Q: What is the target, and where does the binder sit?

A: It is a zinc-binding protein from the Terrabacteria group, possibly a single domain of it. The site spans helices, short strands and loops, mixing hydrophobic patches with many basic side chains.

Q: Here is the target: MPFVDKTLECRDCHQAFAFTVGEQEFFASKGLVNQPARCSGCRIKNRLIKDGKSLDSSTEVACHECGTITRVPFKPSGARPVYCLTCLQKQRSNL

And here is the starting design, a 93-residue minibinder: SALKRLIEFVDFIIANVDPENVSAEDLDNILISIFKNGAGSSKLREAAFREGQRFVSTMEAAATSPTQRENIRRARERHLRYALLIAADDQND

Backbone model:
Amino acid sequence: MPFVDKTLECRDCHQAFAFTVGEQEFFASKGLVNQPARCSGCRIKNRLIKDGKSLDSSTEVACHECGTITRVPFKPSGARPVYCLTCLQKQRSNL
Amino acid sequence: SALKRLIEFVDFIIANVDPENVSAEDLDNILISIFKNGAGSSKLREAAFREGQRFVSTMEAAATSPTQRENIRRARERHLRYALLIAADDQND
């Protein structure tokens, strides 16, 4: 039987989410027999908890150009300046 | 659109990460953040996986140190395992 898109209900947040044909094919290719019980947001949360990782792994850093506090999901090395999205867009072409 | 914002987020990260100095822990946190920013529709989840692959490929191409190239290659392997584990999370429930 070919796969068809399904609408499932998230066990944790109770919101409807799609289980697409592409996802079903990926599950089958990896030998995963069960449908997801959670939307992807809740699955990511549960994986972080299982791994003991912080749900907030961001670092606040001042933009090198304007001084606005921006958040990055890594620890800056200090060898390279960090720029907020607005300043990066200004440094690129002004088209 | 949510897809445009995801692409902008990944471009923002690429512009600010130093491929010669990023740690394995930071690589994992970045890839998880991309998954988190792709939470929502199935199309957005597929895009988040592709964007994570694009990030890792960009870092691998930019890194010159053999140690950093290997570090980034291993992060690509973990990224694939995370995608599998997230998909399989409900298998044990």
């Amino acid at each position: 039987m070919p796969f068809v898109d399904k609408t499932l209900e998230c066990r944790d947040c109770h919101q409807a989410f799609a289980f697409t044909v592409g996802e079903q094919e990926f599950f089958a290719s990896k030998g995963l027999v069960n449908q997801p019980a959670r939307c992807s947001g809740c699955r990511i949360k549960n994986r972080l908890i299982k791994d003991g990782k912080s749900l907030d792994s961001s670092t606040e850093v001042a933009c090198h150009e304007c001084g606005t506090i921006t958040r990055v999901p890594f620890k800056p090395s200090g060898a390279r300046p960090v720029y907020c999205l607005t300043c990066l867009q200004k440094q690129r072409s002004n088209l | 659109s949510a897809l445009k914002r995801l692409i902008e987020f990944v471009d923002f990260i690429i512009a600010n990460v130093d491929p010669e100095n990023v740690s394995a822990e930071d690589l994992d946190n970045i890839l998880i953040s991309i998954f988190k920013n792709g939470a929502g529709s199935s199309k957005l989840r597929e895009a988040a996986f592709r964007e994570g692959q694009r990030f890792v490929s960009t870092m691998e191409a930019a890194a010159t140190s053999p140690t950093q190239r290997e570090n980034i290659r291993r992060a690509r392997e973990r990224h694939l395992r995370y995608a599998l584990l997230i998909a399989a999370d409900d298998q044990n429930d």

What kind of evidence is there?

A: Every structure and every change in binding is computed, not measured.

Q: Does mutating the binder's arginine 45 to glutamine leave affinity intact?

A: Predicted affinity actually increases, making this the current lead. In helix 3, Arg45 forms a salt bridge with target Glu23 and a hydrogen bond to the Ala18 backbone, but lies near target Arg43. Gln45 keeps only the packing against target Ser40, which also gains a bond from the binder's Gly40 backbone. Relief of charge repulsion plausibly outweighs the losses.

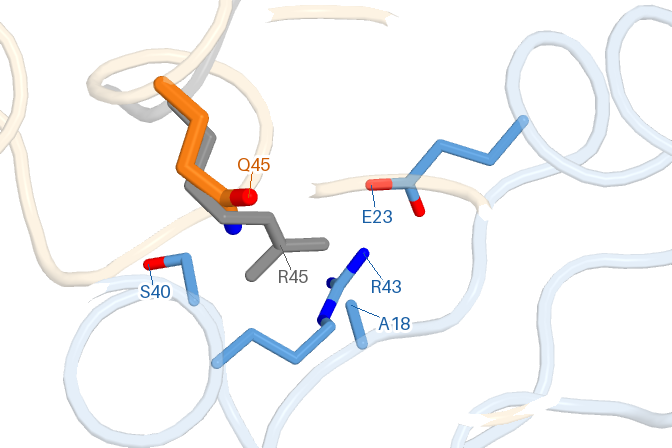
Arginine 45 to glutamine, with the old side chain gray, the new one orange, and target Ala18, Glu23, Ser40 and Arg43 blue. Only one of the repeated predictions is pictured each time, with dashes for its possible hydrogen bonds; the text counts only contacts that most of the models share.

Q: Evaluate valine 22 to leucine with glycine 40 to threonine: better, worse or equivalent?

A: A better binder, as modelled, and both mutations carry forward. Both lie in loops. Leu22 only grazes target Phe74, while the backbone bond to target Ser40 passes from binder position 40 to Ala39. Neither mutation can be credited alone.

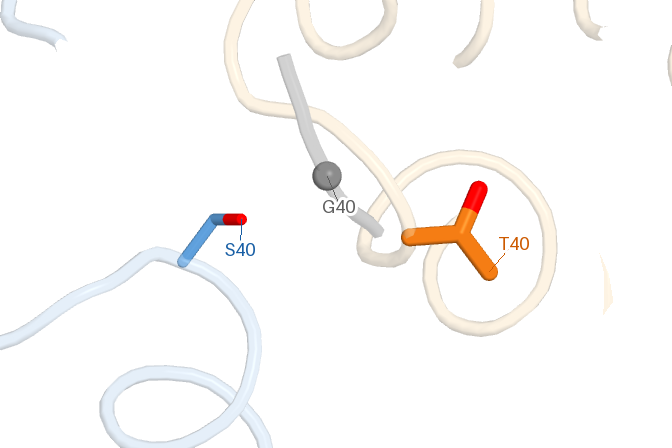
Glycine 40 to threonine, beside target Ser40.

Q: Do glutamate 8 to glutamine, proline 19 to leucine and aspartate 93 to valine improve binding?

A: No, predicted binding is neither better nor worse, so the lead stays. Position 8 in helix 1 remains peripheral, and loop position 19 loses a faint contact with target Arg80. Val93 gives up salt bridges to target Arg11 and Arg38, suggesting that these are dispensable.

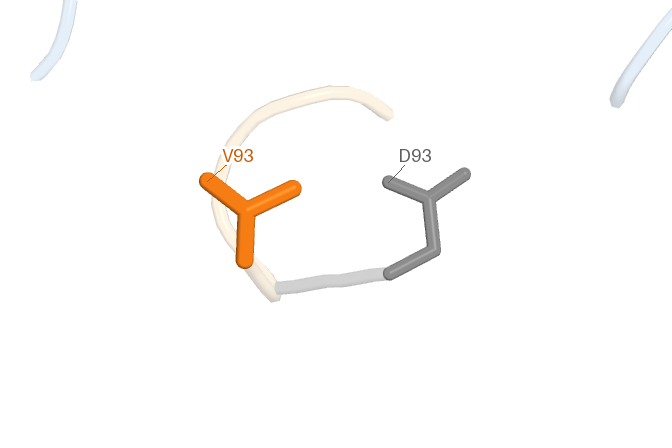
Aspartate 93 to valine, with the old binder laid onto the new pose and no target residue near enough to draw.

Q: Is the binder worse than the current lead after asparagine 16 to valine?

A: Yes, it is predicted to bind worse. Asn16, in helix 1, rests against target Val82 and hydrogen-bonds to the Tyr83 backbone. Valine touches target Phe74 and Val82, but its side chain cannot make that bond, which probably explains the loss.

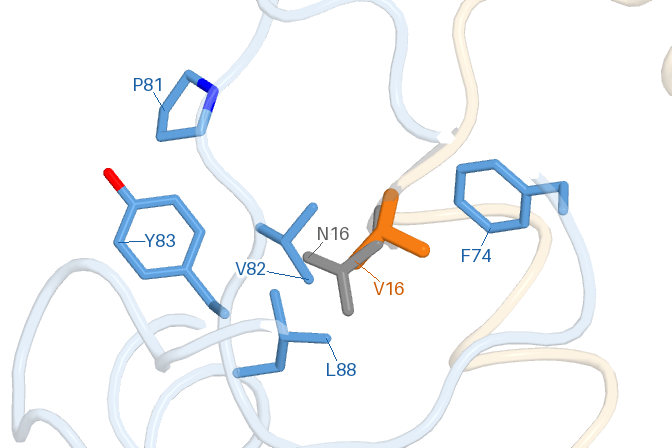
Asparagine 16 to valine, among target Phe74, Val82 and Tyr83.

Q: Do valine 17 to glutamate, glutamate 46 to threonine and alanine 87 to phenylalanine make a gain-of-binding variant?

A: No, it loses binding in the prediction. Loop residue Glu17 retains the contacts with target Phe74 and Arg80, Thr46 in helix 3 sheds marginal ones, and Phe87 in helix 4 reaches target Phe26 as well as Phe27. Elsewhere, binder Asp89 parts from target Arg38. No single cause can be isolated.

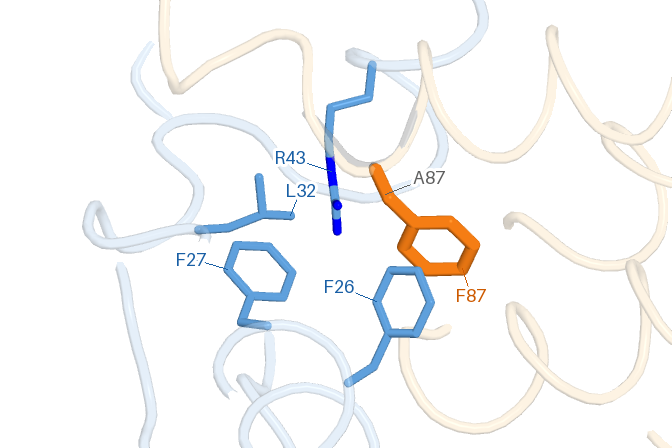
Alanine 87 to phenylalanine, near target Phe26, Phe27, Leu32 and Arg43.

Q: Is the variant with asparagine 16 to arginine, tyrosine 82 to aspartate and alanine 87 to glutamate predicted to bind more strongly?

A: No, it appears to bind far more weakly, and there is no reliable pose to inspect. It may suffer from losing Asn16's hydrogen bond, or from placing a negative charge near target Asp51, the partner of Tyr82 in helix 4.

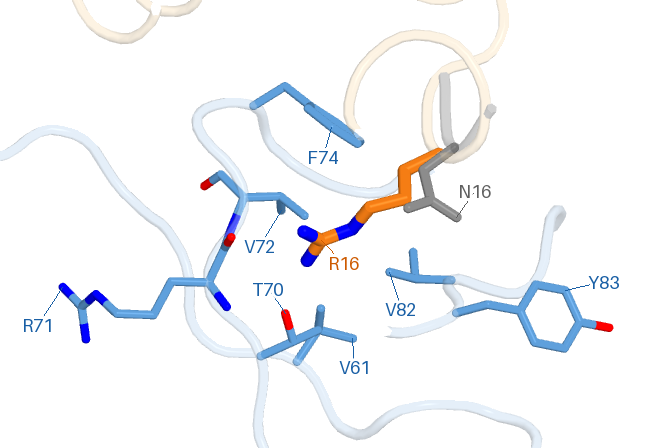
Asparagine 16 to arginine, laid onto the earlier pose near target Val72, Phe74, Val82 and Tyr83.

Q: Does isoleucine 86 to tyrosine leave affinity intact?

A: No, predicted affinity drops. Ile86, in helix 4, nestles against target Ile44 and Arg47. Tyrosine keeps both and adds target Arg43, but binder Leu85 and Asp89 lose packing. The larger ring may unsettle its neighbours.

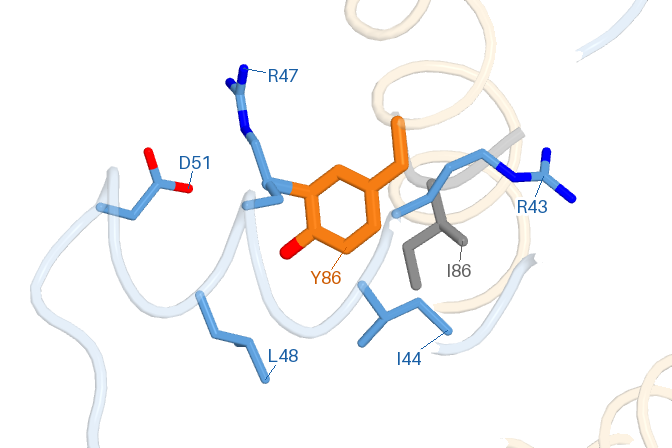
Isoleucine 86 to tyrosine, facing target Arg43, Ile44 and Arg47.

Q: How does alanine 87 to methionine rate: better, worse or equivalent?

A: Equivalent, by prediction, so alanine stays. Methionine exchanges contact with target Phe27 for Phe26, apparently an even trade between hydrophobic partners.

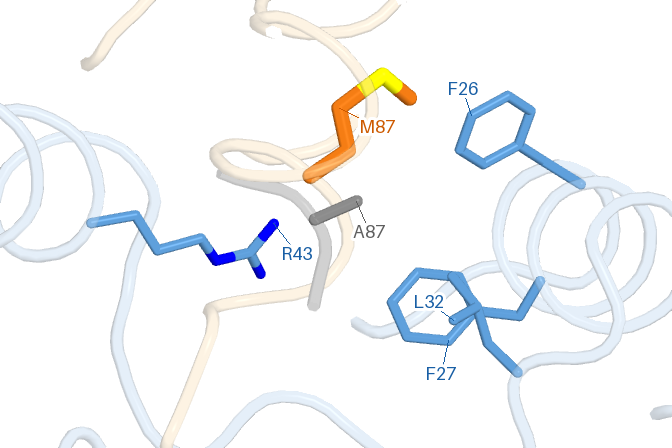
Alanine 87 to methionine, beside target Phe26 and Phe27.

Q: Does aspartate 89 to tyrosine represent an improvement?

A: No, a predicted regression. In the binder's tail, Asp89 hydrogen-bonds to the backbone of target Ala37 and Arg38 and pairs with Arg38's charge. Tyrosine finds no stable contact, and the pose shifts. A small carboxylate seems to suit this spot better than a neutral ring.

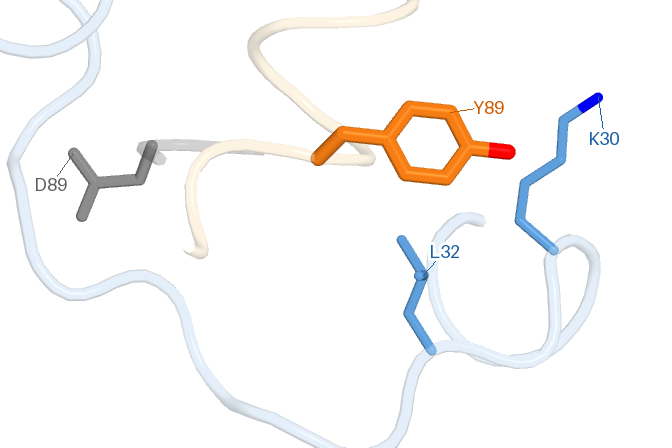
Aspartate 89 to tyrosine, with the old binder laid onto the new pose near target Lys30 and Leu32.

Q: Is the binder worse after alanine 88 to glycine?

A: Yes, modelled binding is worse. Either residue only brushes target Leu32, so direct contact does not explain it. Glycine may loosen the end of helix 4, consistent with neighbouring Asp89 losing its salt bridge to target Arg38.

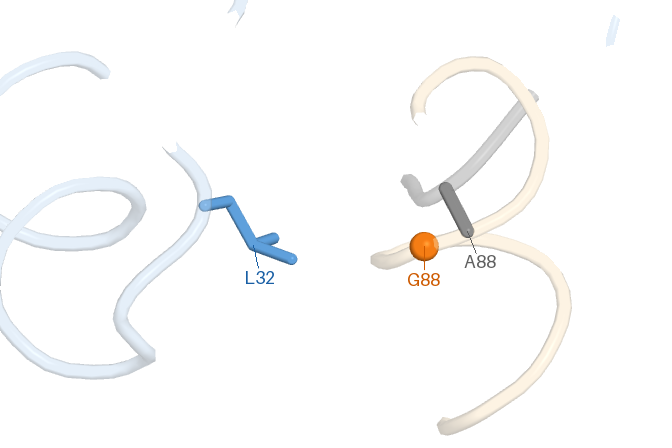
Alanine 88 to glycine, next to target Leu32.

Q: Should glutamine 91 to histidine be considered a gain of binding?

A: No, the predicted effect is neutral, and the lead stands. Gln91 skims target Asn34 and Ala37, whereas histidine rests on Ala37 and bonds to the Gln35 backbone. Binder Ala39 loses its bond to target Ser40, perhaps cancelling any benefit.

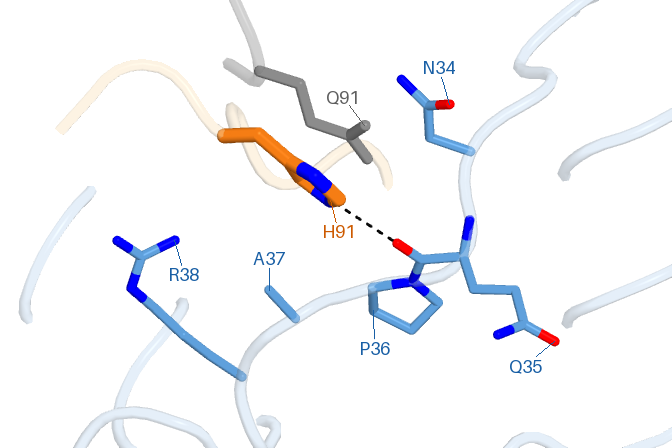
Glutamine 91 to histidine, alongside target Asn34, Gln35 and Ala37.

Q: Are glutamine 45 to tyrosine, aspartate 90 to glutamate and glutamine 91 to tyrosine together predicted to strengthen binding?

A: No, it appears comparable, and they are not kept. Tyr45 lies against target Phe26 and Ser40, but tail positions 90 and 91 disengage, giving up a salt bridge to target Lys50. The effects may offset each other.

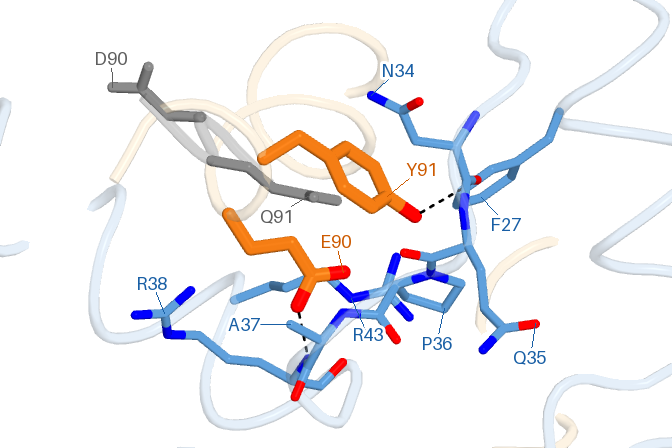
Aspartate 90 to glutamate and glutamine 91 to tyrosine, with target Asn34, Ala37 and Arg38.

Q: Does tyrosine 82 to arginine leave affinity unchanged?

A: No, predicted affinity rises greatly, and this becomes the current lead. Tyr82 leans on target Arg47 and hydrogen-bonds to Asp51, whereas arginine forms a salt bridge with that aspartate. Charge pairing is the likely reason, perhaps helped by new links from binder Asp28 to target Lys53 and binder Asn29 to target Ser57.

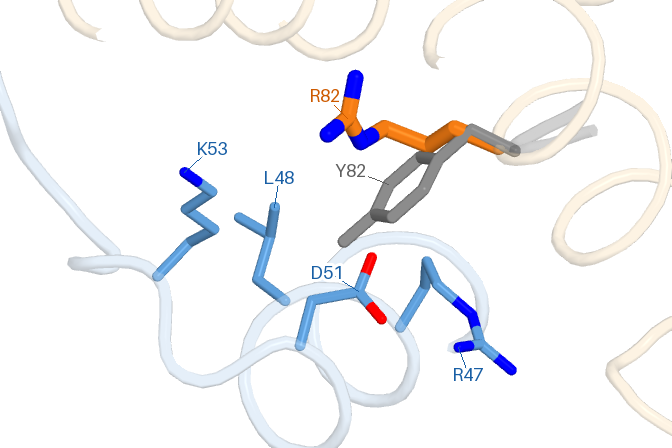
Tyrosine 82 to arginine, with target Arg47, Leu48, Asp51 and Lys53.

Q: Evaluate isoleucine 30 to leucine, serine 42 to threonine and arginine 82 to methionine: better, worse or equivalent?

A: A far worse binder, as predicted, with no trustworthy pose. In the lead, Ile30 in helix 2 sits against target Pro73 and Phe74, and Ser42 in helix 3 bonds to target Glu23. Methionine cannot keep the salt bridge to target Asp51, but any of these mutations could contribute.

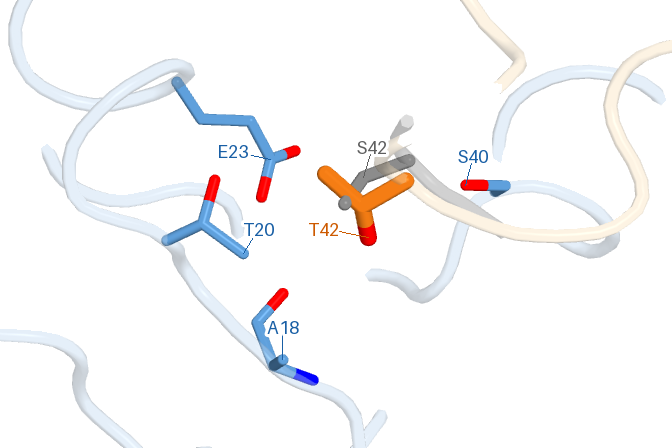
Serine 42 to threonine, laid onto the earlier pose near target Ala18, Thr20, Glu23 and Ser40.

Q: Is phenylalanine 35 to tryptophan with asparagine 37 to histidine an improvement?

A: No, computed binding is about level, so neither is adopted. In helix 2, either ring at position 35 meets target Ile44, and position 37 has no lasting contact before or after.

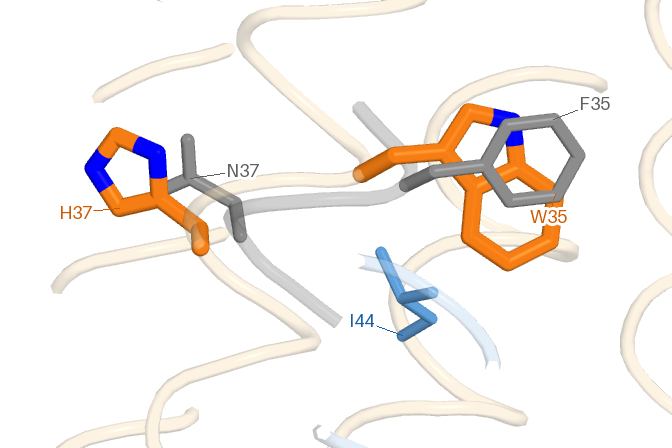
Phenylalanine 35 to tryptophan and asparagine 37 to histidine, with target Ile44.

Q: Is the binder worse after isoleucine 13 to valine, alanine 15 to glycine and glycine 38 to alanine?

A: No, it is predicted to bind better and becomes the current lead. In helix 1, Val13 touches target Phe74 as well as Pro73, while Gly15 largely lets go of target Leu88. Ala38 makes no stable contact but may steady helix 2, and adjacent Ala39 regains its bond to target Ser40. The contributions cannot be separated.

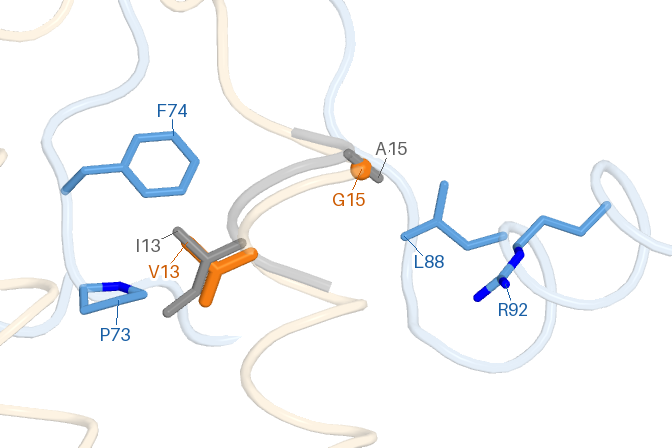
Isoleucine 13 to valine and alanine 15 to glycine, with target Pro73, Phe74, Leu88 and Arg92.

Q: Do alanine 39 to histidine, threonine 40 to leucine and serine 41 to leucine bring a gain of binding?

A: No, they bring a large predicted loss. His39 still contacts target Ser40 and Gly41, but without Ala39's main-chain hydrogen bonds. Neither leucine engages the target, and binder Ser42 loses its bond to target Glu23. This loop may accommodate bulky residues poorly.

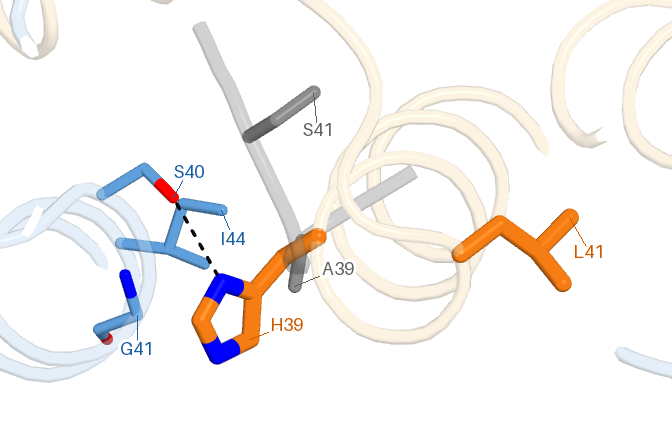
Alanine 39 to histidine and serine 41 to leucine, near target Ser40, Gly41 and Ile44.

Q: Is the glutamine 45 to methionine variant predicted to bind more strongly?

A: No, it appears comparable, so glutamine remains. Methionine keeps the contact with target Ser40 and adds Ile44, to no evident benefit. Removing the original positive charge seems to matter more here than extra packing.

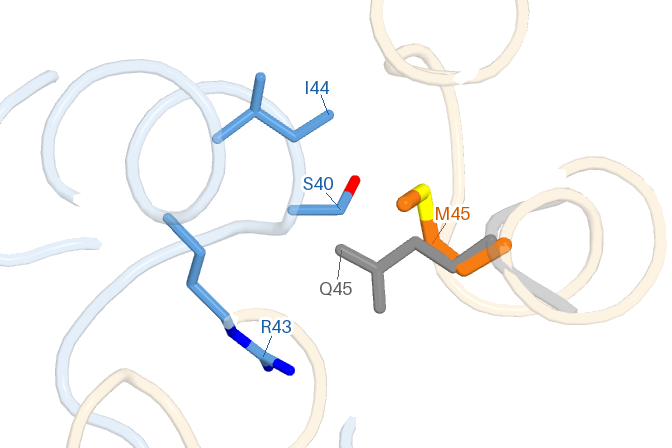
Glutamine 45 to methionine, beside target Ser40, Arg43 and Ile44.

Q: Do leucine 84 to phenylalanine and aspartate 93 to serine leave affinity intact?

A: Yes, predicted affinity is intact, and the lead is unchanged. In helix 4, Phe84 retains target Phe26 and adds Lys30, while Ser93 loses a salt bridge to target Arg47. The effects may be small, or may cancel.

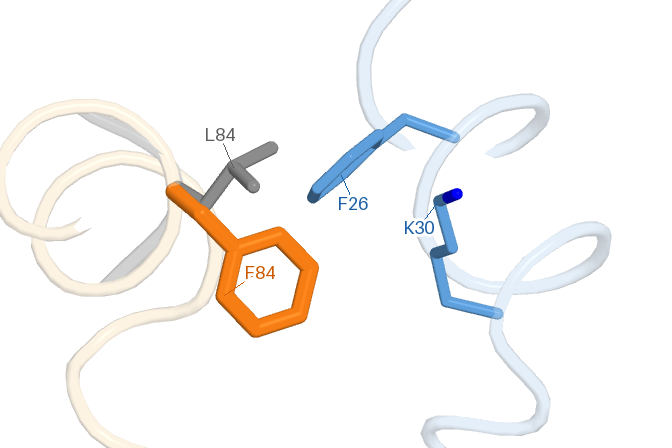
Leucine 84 to phenylalanine, against target Phe26 and Lys30.

Q: Which design comes out best overall?

A: This one, with a confidently modelled interface and far better predicted binding than the start: SALKRLIEFVDFVIGNVDPENLSAEDLDNILISIFKNAATSSKLQEAAFREGQRFVSTMEAAATSPTQRENIRRARERHLRRALLIAADDQND

It carries Val13, Gly15, Leu22, Ala38, Thr40, Gln45 and Arg82. Only the last two were shown in isolation to improve predicted binding.

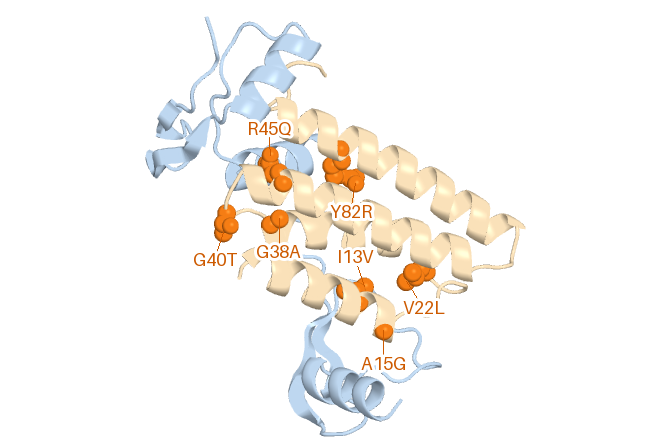
The final complex, with the target pale blue, the binder pale orange and side chains that differ from the start as orange spheres.

Q: What does this target want from a binder?

A: The predictions favor hydrophobic packing combined with well-placed polar groups. Binder Phe9, Val13, Val17 and Ile30 cover target Pro73 and Phe74, with binder Phe12 alongside, while binder Phe35 and Ile86 meet target Ile44. Most of that rests on modelled contacts alone.

Single mutations give firmer guidance. They favor arginine at binder position 82, opposite target Asp51, and an uncharged residue at 45, near target Arg43. They also favor keeping the binder's Asn16 and Asp89, whose short polar side chains bond to the target's backbone.

The changes to avoid are valine at 16, tyrosine at 86 or 89, glycine at 88 and, judging from a combined variant, bulk across binder positions 39 to 41. Larger side chains at 35, 84 and 91, or methionine at 87, appear tolerated but bring no predicted gain.